# Side-chain chemistry at a nanobody interface with a plant dUTPase

A protein surface that mixes hydrocarbon with charge poses a problem for a binder, which must cover the nonpolar groups without leaving the charged ones stripped of water and unpaired. The site considered here, on deoxyuridine 5'-triphosphate nucleotidohydrolase (dUTPase) from a flowering plant, is such a surface, with leucines and prolines lying among charged residues. The binder is a 112-residue nanobody. All structures and binding effects described here are computed predictions, not measurements.

Target sequence: MAANGATENGSPGIQEPSLKVPKLSENGAAVDHHHLPLLKVKKLSQNAVLPSRASHLSAGYDLSSAAEGNVPARGKALIPTDLSIAIPEGTYARIAPRSGLAWKHSIDVGAGVIDADYRGPVGVILFNHSDVDFEVKPGDRIAQMIIERIMTPYVVEVGDLDSTVRGAGGFGSTGV

Starting nanobody: EVQLVESGGGLVQAGGSLRLSCVASGITVEDSWLAWYRQPPGNERDWVATIWKEKLFYADSVKGRFTVSRDNAKNTLYLQMNSLEPEDTATYYCWDFINGIWGQGTLVTVSS

Co-folded model of the target and the binder:
Amino acid sequence: MAANGATENGSPGIQEPSLKVPKLSENGAAVDHHHLPLLKVKKLSQNAVLPSRASHLSAGYDLSSAAEGNVPARGKALIPTDLSIAIPEGTYARIAPRSGLAWKHSIDVGAGVIDADYRGPVGVILFNHSDVDFEVKPGDRIAQMIIERIMTPYVVEVGDLDSTVRGAGGFGSTGV
Amino acid sequence: EVQLVESGGGLVQAGGSLRLSCVASGITVEDSWLAWYRQPPGNERDWVATIWKEKLFYADSVKGRFTVSRDNAKNTLYLQMNSLEPEDTATYYCWDFINGIWGQGTLVTVSS
Repeated sequence: MAANGATENGSPGIQEPSLKVPKLSENGAAVDHHHLPLLKVKKLSQNAVLPSRASHLSAGYDLSSAAEGNVPARGKALIPTDLSIAIPEGTYARIAPRSGLAWKHSIDVGAGVIDADYRGPVGVILFNHSDVDFEVKPGDRIAQMIIERIMTPYVVEVGDLDSTVRGAGGFGSTGV
Repeated sequence: EVQLVESGGGLVQAGGSLRLSCVASGITVEDSWLAWYRQPPGNERDWVATIWKEKLFYADSVKGRFTVSRDNAKNTLYLQMNSLEPEDTATYYCWDFINGIWGQGTLVTVSS
């Protein structure tokens, strides 16, 4: 929730990616996929750390704390990243737990939906399911961010739904 | 129930100043992650400023001209707007990140 501004933003500034496919065009099959999406990031303070992936196949971008903090035992805290982001249209950003923190320290992430038009500061809600306080230092990687493609279809109210084989026993559906 | 009520909007000449208020109930502004947004006529809402504890963040378009503050005793968030420009004309909203609650908005019109 706190990690998602949930409001539209009038920041248009999207530019074409400058990345090039290094393929040959001679007798080799040349594939030109130059319109790679960008994760645009603005640091809002000098303590902000740019998101990074641990490897080129990692799904998540590490998010780092921009502040000293503490997630109380059995409690929660809102941790600032001091980042603003612009993600590709047709996606949202999801803040997810880091597996090491979840397993070793019982650190979980709350909320975590960042809409594509949000330009305010990104924050991370951490829950601590243990009996031991969890200390946060500036620069600590406290979560990860995953950019996910989504559909947002128009909502239509209907009086009935199509039957399925699995349904509640067939067309007209409501079994018991 | 969380409620946010903005006030203080009005007509002001370019170069002038105005202070907006956002009175909160159901939350404590001191402990909250709150923001100001604005919606220019015919446009989408734009982020203006955010306050969380001692951290203050401002959109580039308002840095140096706008200041966010709060009065914990009155449970009120403020937006002091100085050196106003016609481009600042908008409905200004208070936003609570945690509860996902908007105020009703207060209109600011800056005339040239």

Residues are numbered sequentially along each chain, not by an antibody scheme. In the starting model, binder W33, W47, T50, W52 and F57 cover a patch that includes target L44, L78, P80 and P121. Binder K55 and D60 form salt bridges with target D82 and K42, respectively. Each candidate is made from the best design so far and compared with it, and all mutated positions belong to the binder.

## 1. Positions 57 and 98

The first candidate combines F to N at position 57 with I to M at position 98, and is predicted to impair binding. In CDR2, F57 lies against target L44, D82 and P121, while I98 in CDR3 only grazes target M1 and I125. The candidate has no reliable model of its complex, so new contacts cannot be read. Losing the phenyl ring is a plausible but unisolated cause.

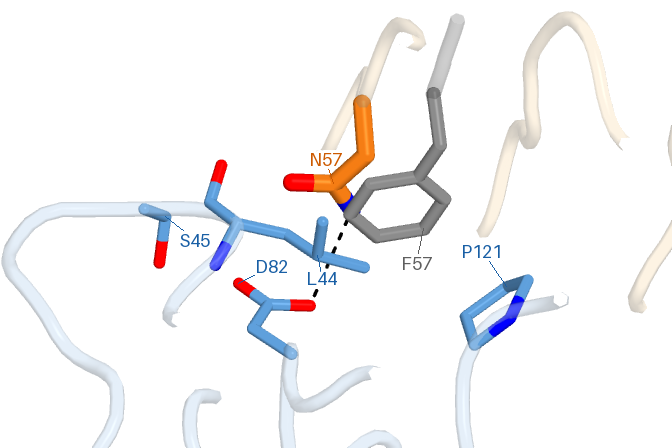
F to N at position 57 near target L44, D82 and P121, with the old side chain gray, the new one orange and target residues blue. Only one of the repeated predictions is pictured each time, with dashes for its possible hydrogen bonds; a bond that most other predictions lack is treated as absent in the text.

## 2. Position 50

On its own, T to M at position 50 is expected to hurt. The short T50 side chain in CDR2 rests on target P121, and with methionine the binder finds no dependable placement. A longer chain may simply not fit beside the proline.

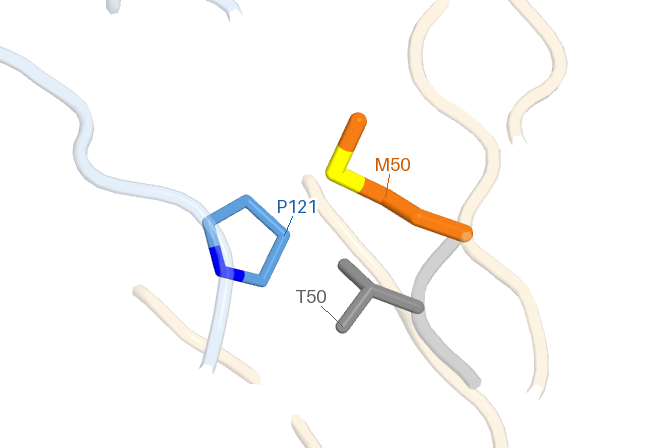
T to M at position 50, beside target P121.

## 3. Positions 34 and 55

Pairing L to M at position 34 with K to I at position 55 is predicted to impair binding. L34 in CDR1 has no consistent target contact, whereas K55 in CDR2 touches target P80 and pairs with target D82. Isoleucine cannot form that salt bridge, which may matter, although the mutations are not separated and the new arrangement is uncertain.

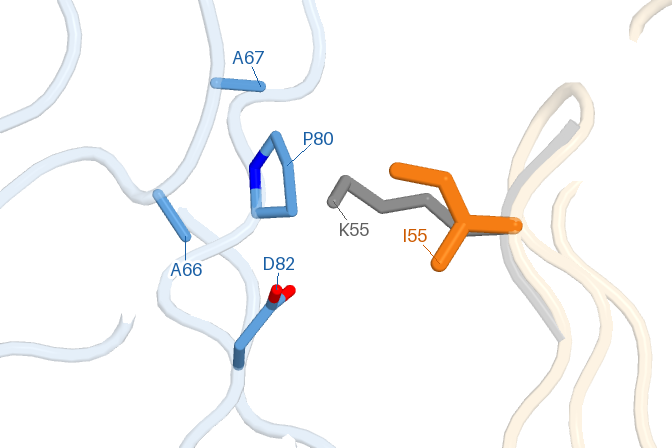
K to I at position 55, overlaid on the earlier pose, with target A66, P80 and D82.

## 4. Positions 55 and 98

Here K to Y at position 55 accompanies I to T at position 98, a combination expected to hurt. No trustworthy complex emerges. Tyrosine can donate a hydrogen bond but lacks the positive charge that K55 offers target D82, and threonine may share the responsibility.

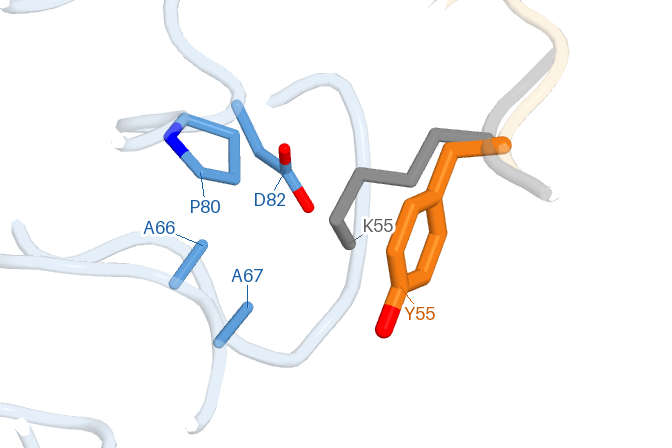
K to Y at position 55, overlaid on the earlier pose, with target A66, P80 and D82.

## 5. Positions 57 and 98

With F to K at position 57 and I to F at position 98, binding is predicted to be impaired. Lysine could in principle pair with target D82, but it offers no flat face to target L44 and P121. The binding mode is unresolved, and the bulkier residue at 98 could also contribute.

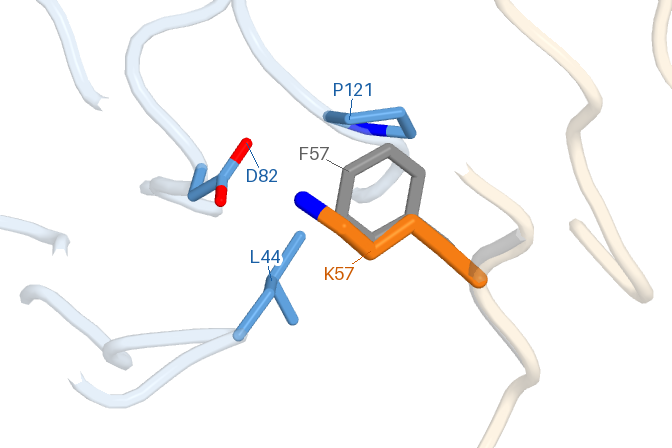
K in place of F at position 57, overlaid on the earlier pose, with target L44, D82 and P121.

## 6. Positions 57 and 98

A candidate carrying F to L at position 57 and I to T at position 98 is expected to hurt binding. Leucine remains nonpolar, yet the binder is not placed with any certainty. This hints that shape matters against target L44 and P121, though the second mutation clouds the inference.

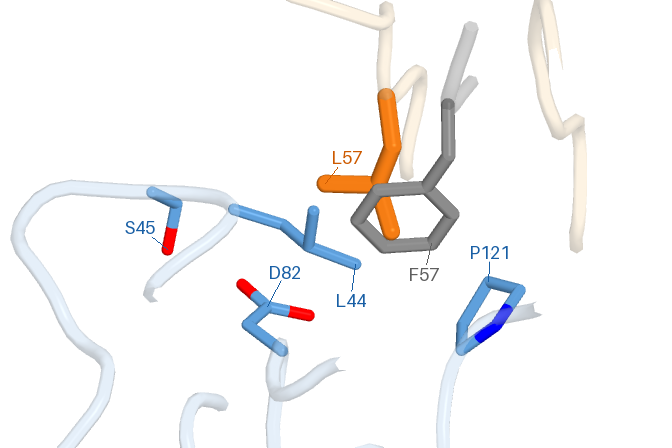
F to L at position 57, near target L44, D82 and P121.

## 7. Position 57

The single mutation F to S at position 57 is predicted to impair binding. No well-defined complex is obtained, and this time the effect belongs to one position. Serine is probably too small to cover target L44 and P121 as the ring does. The starting nanobody remains the best design so far.

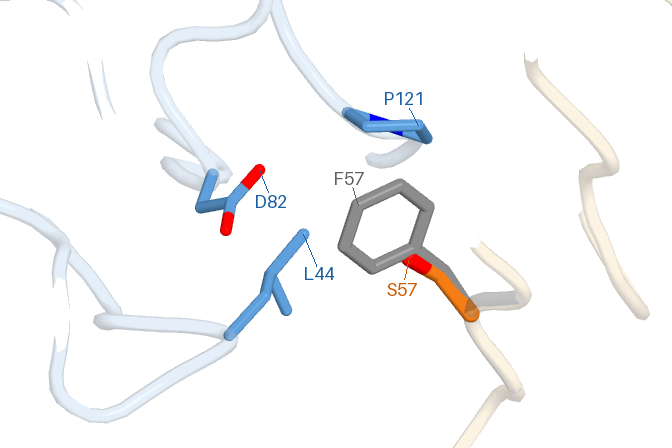
F to S at position 57, overlaid on the earlier pose, with target L44, D82 and P121.

## 8. Positions 52 and 98

Together, W to Y at position 52 and I to L at position 98 are predicted to improve binding. In CDR2, W52 lies across target L78 and P80, whereas Y52 keeps the L78 contact and adds a hydrogen bond to that residue's backbone. L98 settles against target L78 and I125, where isoleucine made only glancing contact. The binder also shifts, bringing its W33 onto target P80.

Closer nonpolar packing and a satisfied backbone group could each explain the gain, so neither mutation takes sole credit. Both are carried forward.

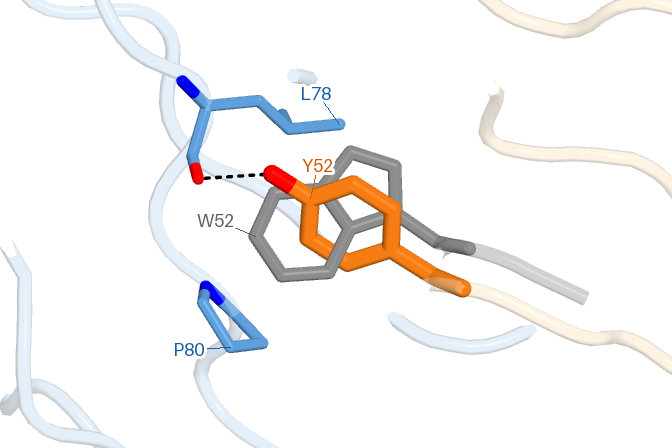
W to Y at position 52, with target L78 and P80.

## 9. Position 50

Introducing T to H at position 50 is expected to hurt considerably. Threonine's contact with target P121 gives way to a complex that cannot be reliably modelled. Like methionine, histidine is larger than threonine, which suggests limited room here.

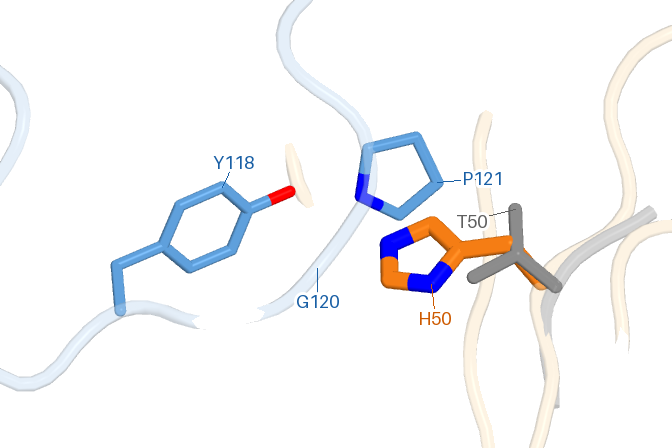
T to H at position 50, near target Y118, G120 and P121.

## 10. Positions 33 and 52

W to N at position 33, combined with the reversion Y to W at position 52, is predicted to impair binding severely. W33 in CDR1 spans target L78, P80, P121 and G123, a surface that asparagine could hardly cover. The reversion also removes the tyrosine that bonds to the backbone of target L78. With no credible arrangement to inspect, the two losses cannot be weighed.

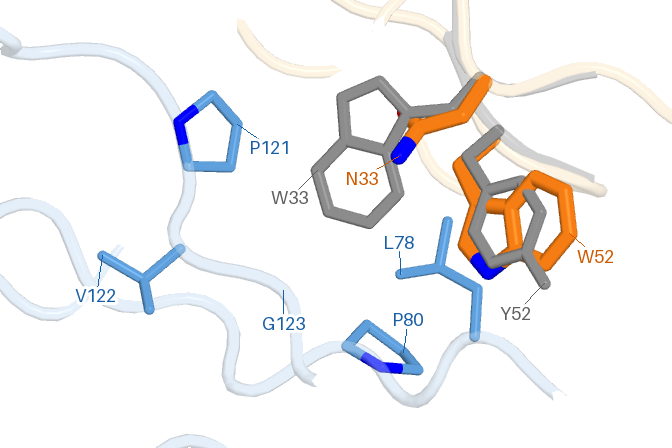
W to N at position 33 and Y to W at position 52, overlaid on the earlier pose, with target L78, P80, P121 and G123.

## 11. Positions 57 and 97

This candidate has F to G at position 57 and F to N at position 97, and is expected to hurt binding greatly. Its placement is undetermined. Glycine leaves no side chain to meet target L44 and P121. F97 in CDR3, which began against target Y118, now lies on target M1, A2 and A3 in the best design so far, and the effect of replacing it is not isolated.

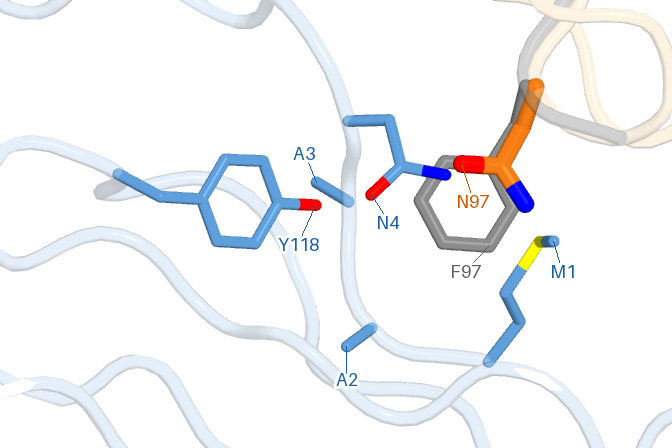
F to N at position 97, overlaid on the earlier pose, with target M1, A2, A3 and Y118.

## 12. Position 55

A large impairment of binding is predicted for K to I at position 55, now made alone. In the best design so far, K55 touches target P80, forms its salt bridge with target D82 and donates a hydrogen bond to the backbone of target A66. Isoleucine can supply neither polar interaction, which probably explains why no convincing complex is found.

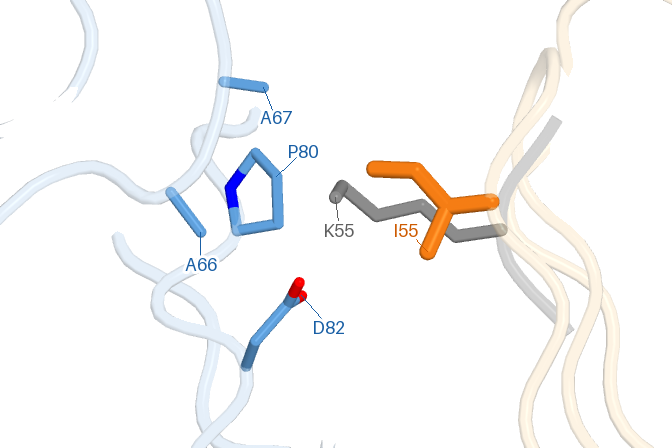
K to I at position 55, with target A66, P80 and D82.

## 13. Position 97

Adding a hydroxyl group, through F to Y at position 97, is expected to help. The side chain trades its contacts with target M1, A2 and A3 for packing on target L78 and a hydrogen bond to the backbone of target G123. A polar anchor on a strand is plausibly worth more than contact with a chain end that may be mobile. Y97 is retained.

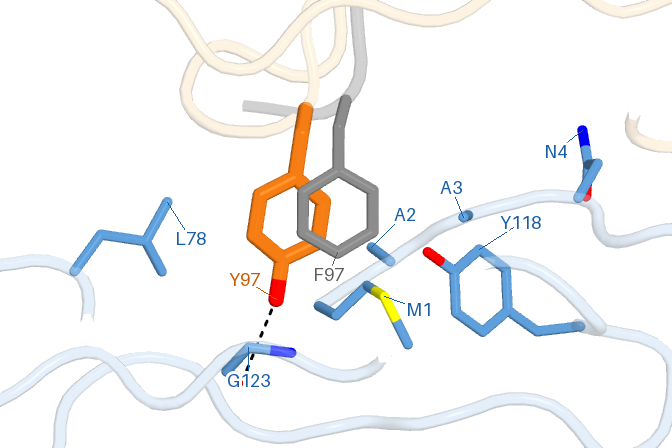
F to Y at position 97, with target M1, A2, A3, L78 and G123.

## 14. Positions 52 and 57

When Y to S at position 52 joins F to L at position 57, binding is predicted to be strongly impaired. Serine keeps a hydroxyl but probably cannot reach the backbone of target L78, and leucine removes the ring from target P121. The resulting model is too uncertain to show which matters more.

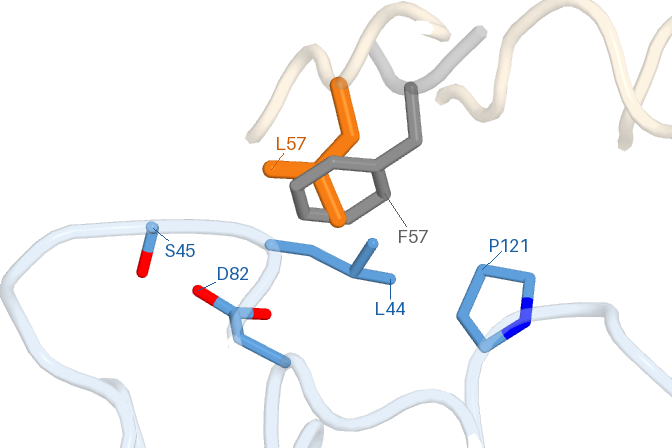
F to L at position 57, with target L44, S45, D82 and P121.

## 15. Position 57

By itself, F to I at position 57 is expected to hurt substantially. No reliable contacts replace those with target L44, D82 and P121. Since isoleucine is strongly hydrophobic, nonpolar character seems insufficient, and the site probably needs the reach and flatness of a ring.

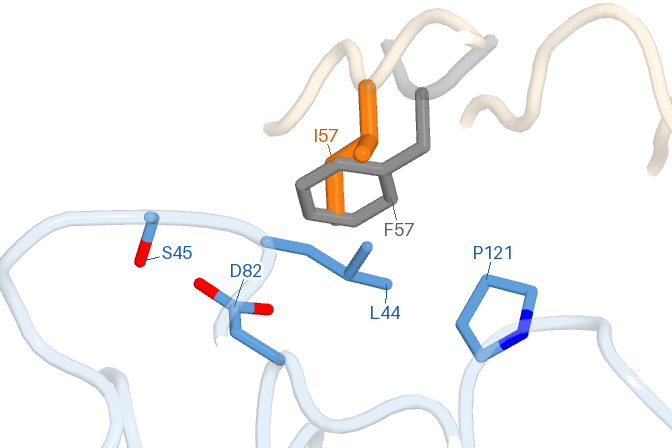
F to I at position 57, near target L44, D82 and P121.

## 16. Positions 57 and 97

The combination of F to Y at position 57 and Y to Q at position 97 is predicted to improve binding. Y57 preserves the packing on target L44, D82 and P121 and adds a hydrogen bond to D82, so one side chain serves both the nonpolar and the charged parts of the site. Q97 gives up target L78 and G123 to lie against target Y118 and hydrogen-bond with it, while binder L98 loses contact with target I125.

The new bonds appear to outweigh these losses, though the contribution of each mutation is unknown. Both enter the best design so far.

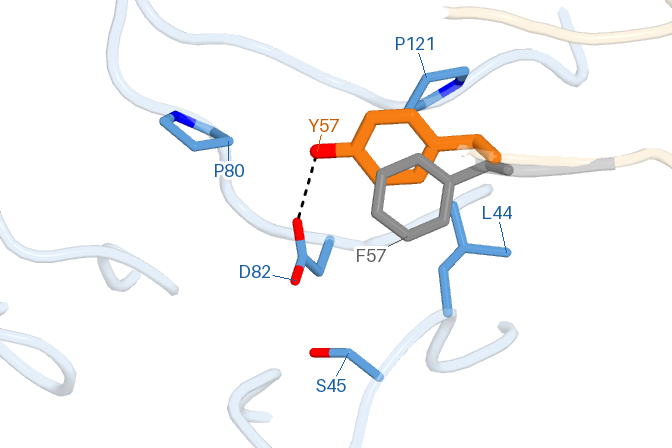
F to Y at position 57, with target L44, P80, D82 and P121.

## 17. Positions 33 and 55

W to F at position 33 with K to R at position 55 is expected to leave binding essentially unchanged. F33 still meets target L78 and P121 but not G123, and R55 keeps the salt bridge with target D82 and the contact with target P80. The binder shifts, bringing its K63 near the like-charged target K42. Retaining a ring and a positive charge seems to preserve the interface, but neither mutation is adopted.

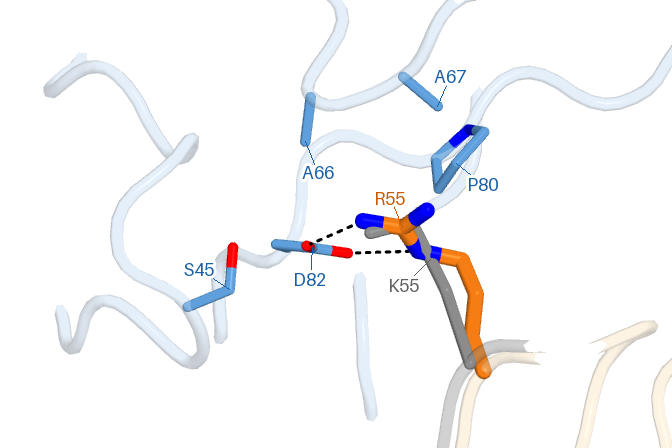
K to R at position 55, with target A66, P80 and D82.

## 18. Positions 50 and 57

Combining T to V at position 50 with Y to H at position 57 is predicted to impair binding sharply, and the complex is left poorly defined. Histidine is smaller and more polar than tyrosine and may not bridge target L44, P121 and D82. Valine is close to threonine in size, so crowding of P121 is an unlikely explanation, although the lost hydroxyl could matter.

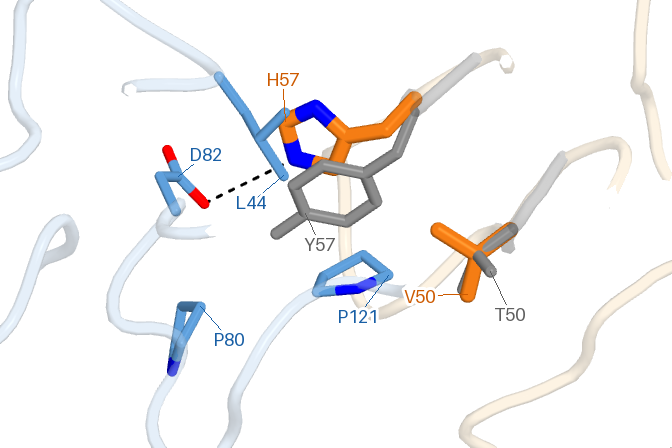
Y to H at position 57 and T to V at position 50, with target L44, P80, D82 and P121.

## The resulting design

Candidate 16 is the best overall. It differs from the start by Y52, Y57, Q97 and L98, has a confidently modelled interface, and is predicted to bind far better.

Final sequence: EVQLVESGGGLVQAGGSLRLSCVASGITVEDSWLAWYRQPPGNERDWVATIYKEKLYYADSVKGRFTVSRDNAKNTLYLQMNSLEPEDTATYYCWDQLNGIWGQGTLVTVSS

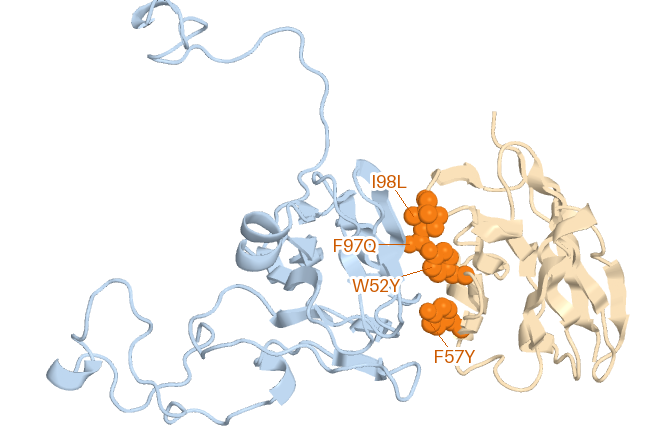
The final complex, with the target pale blue, the binder pale orange and side chains that differ from the start as orange spheres.

## What this target wants from a binder

The predictions favor aromatic cover over the target's leucines and prolines, with polar groups positioned to meet nearby partners. Binder W33 covers target L78 and P121, and phenylalanine appears tolerable there, at least alongside R55. Framework W47 lies along target R119, G120 and P121, and D60 pairs with target K42, though neither binder residue is varied. Position 57 favors a six-membered aromatic ring, with tyrosine also reaching target D82. Position 55 favors a positive charge for that same aspartate, and position 50 favors its threonine.

Tyrosine at 52 and tyrosine or glutamine at 97 supply hydrogen bonds in the designs predicted to bind best. Leucine at 98 accompanies them, but its own contribution is unresolved. The predictions argue against small or aliphatic residues at 57, neutral ones at 55 and bulkier ones at 50, and, on the weaker evidence of paired mutations, against removing the rings at 33 and 52.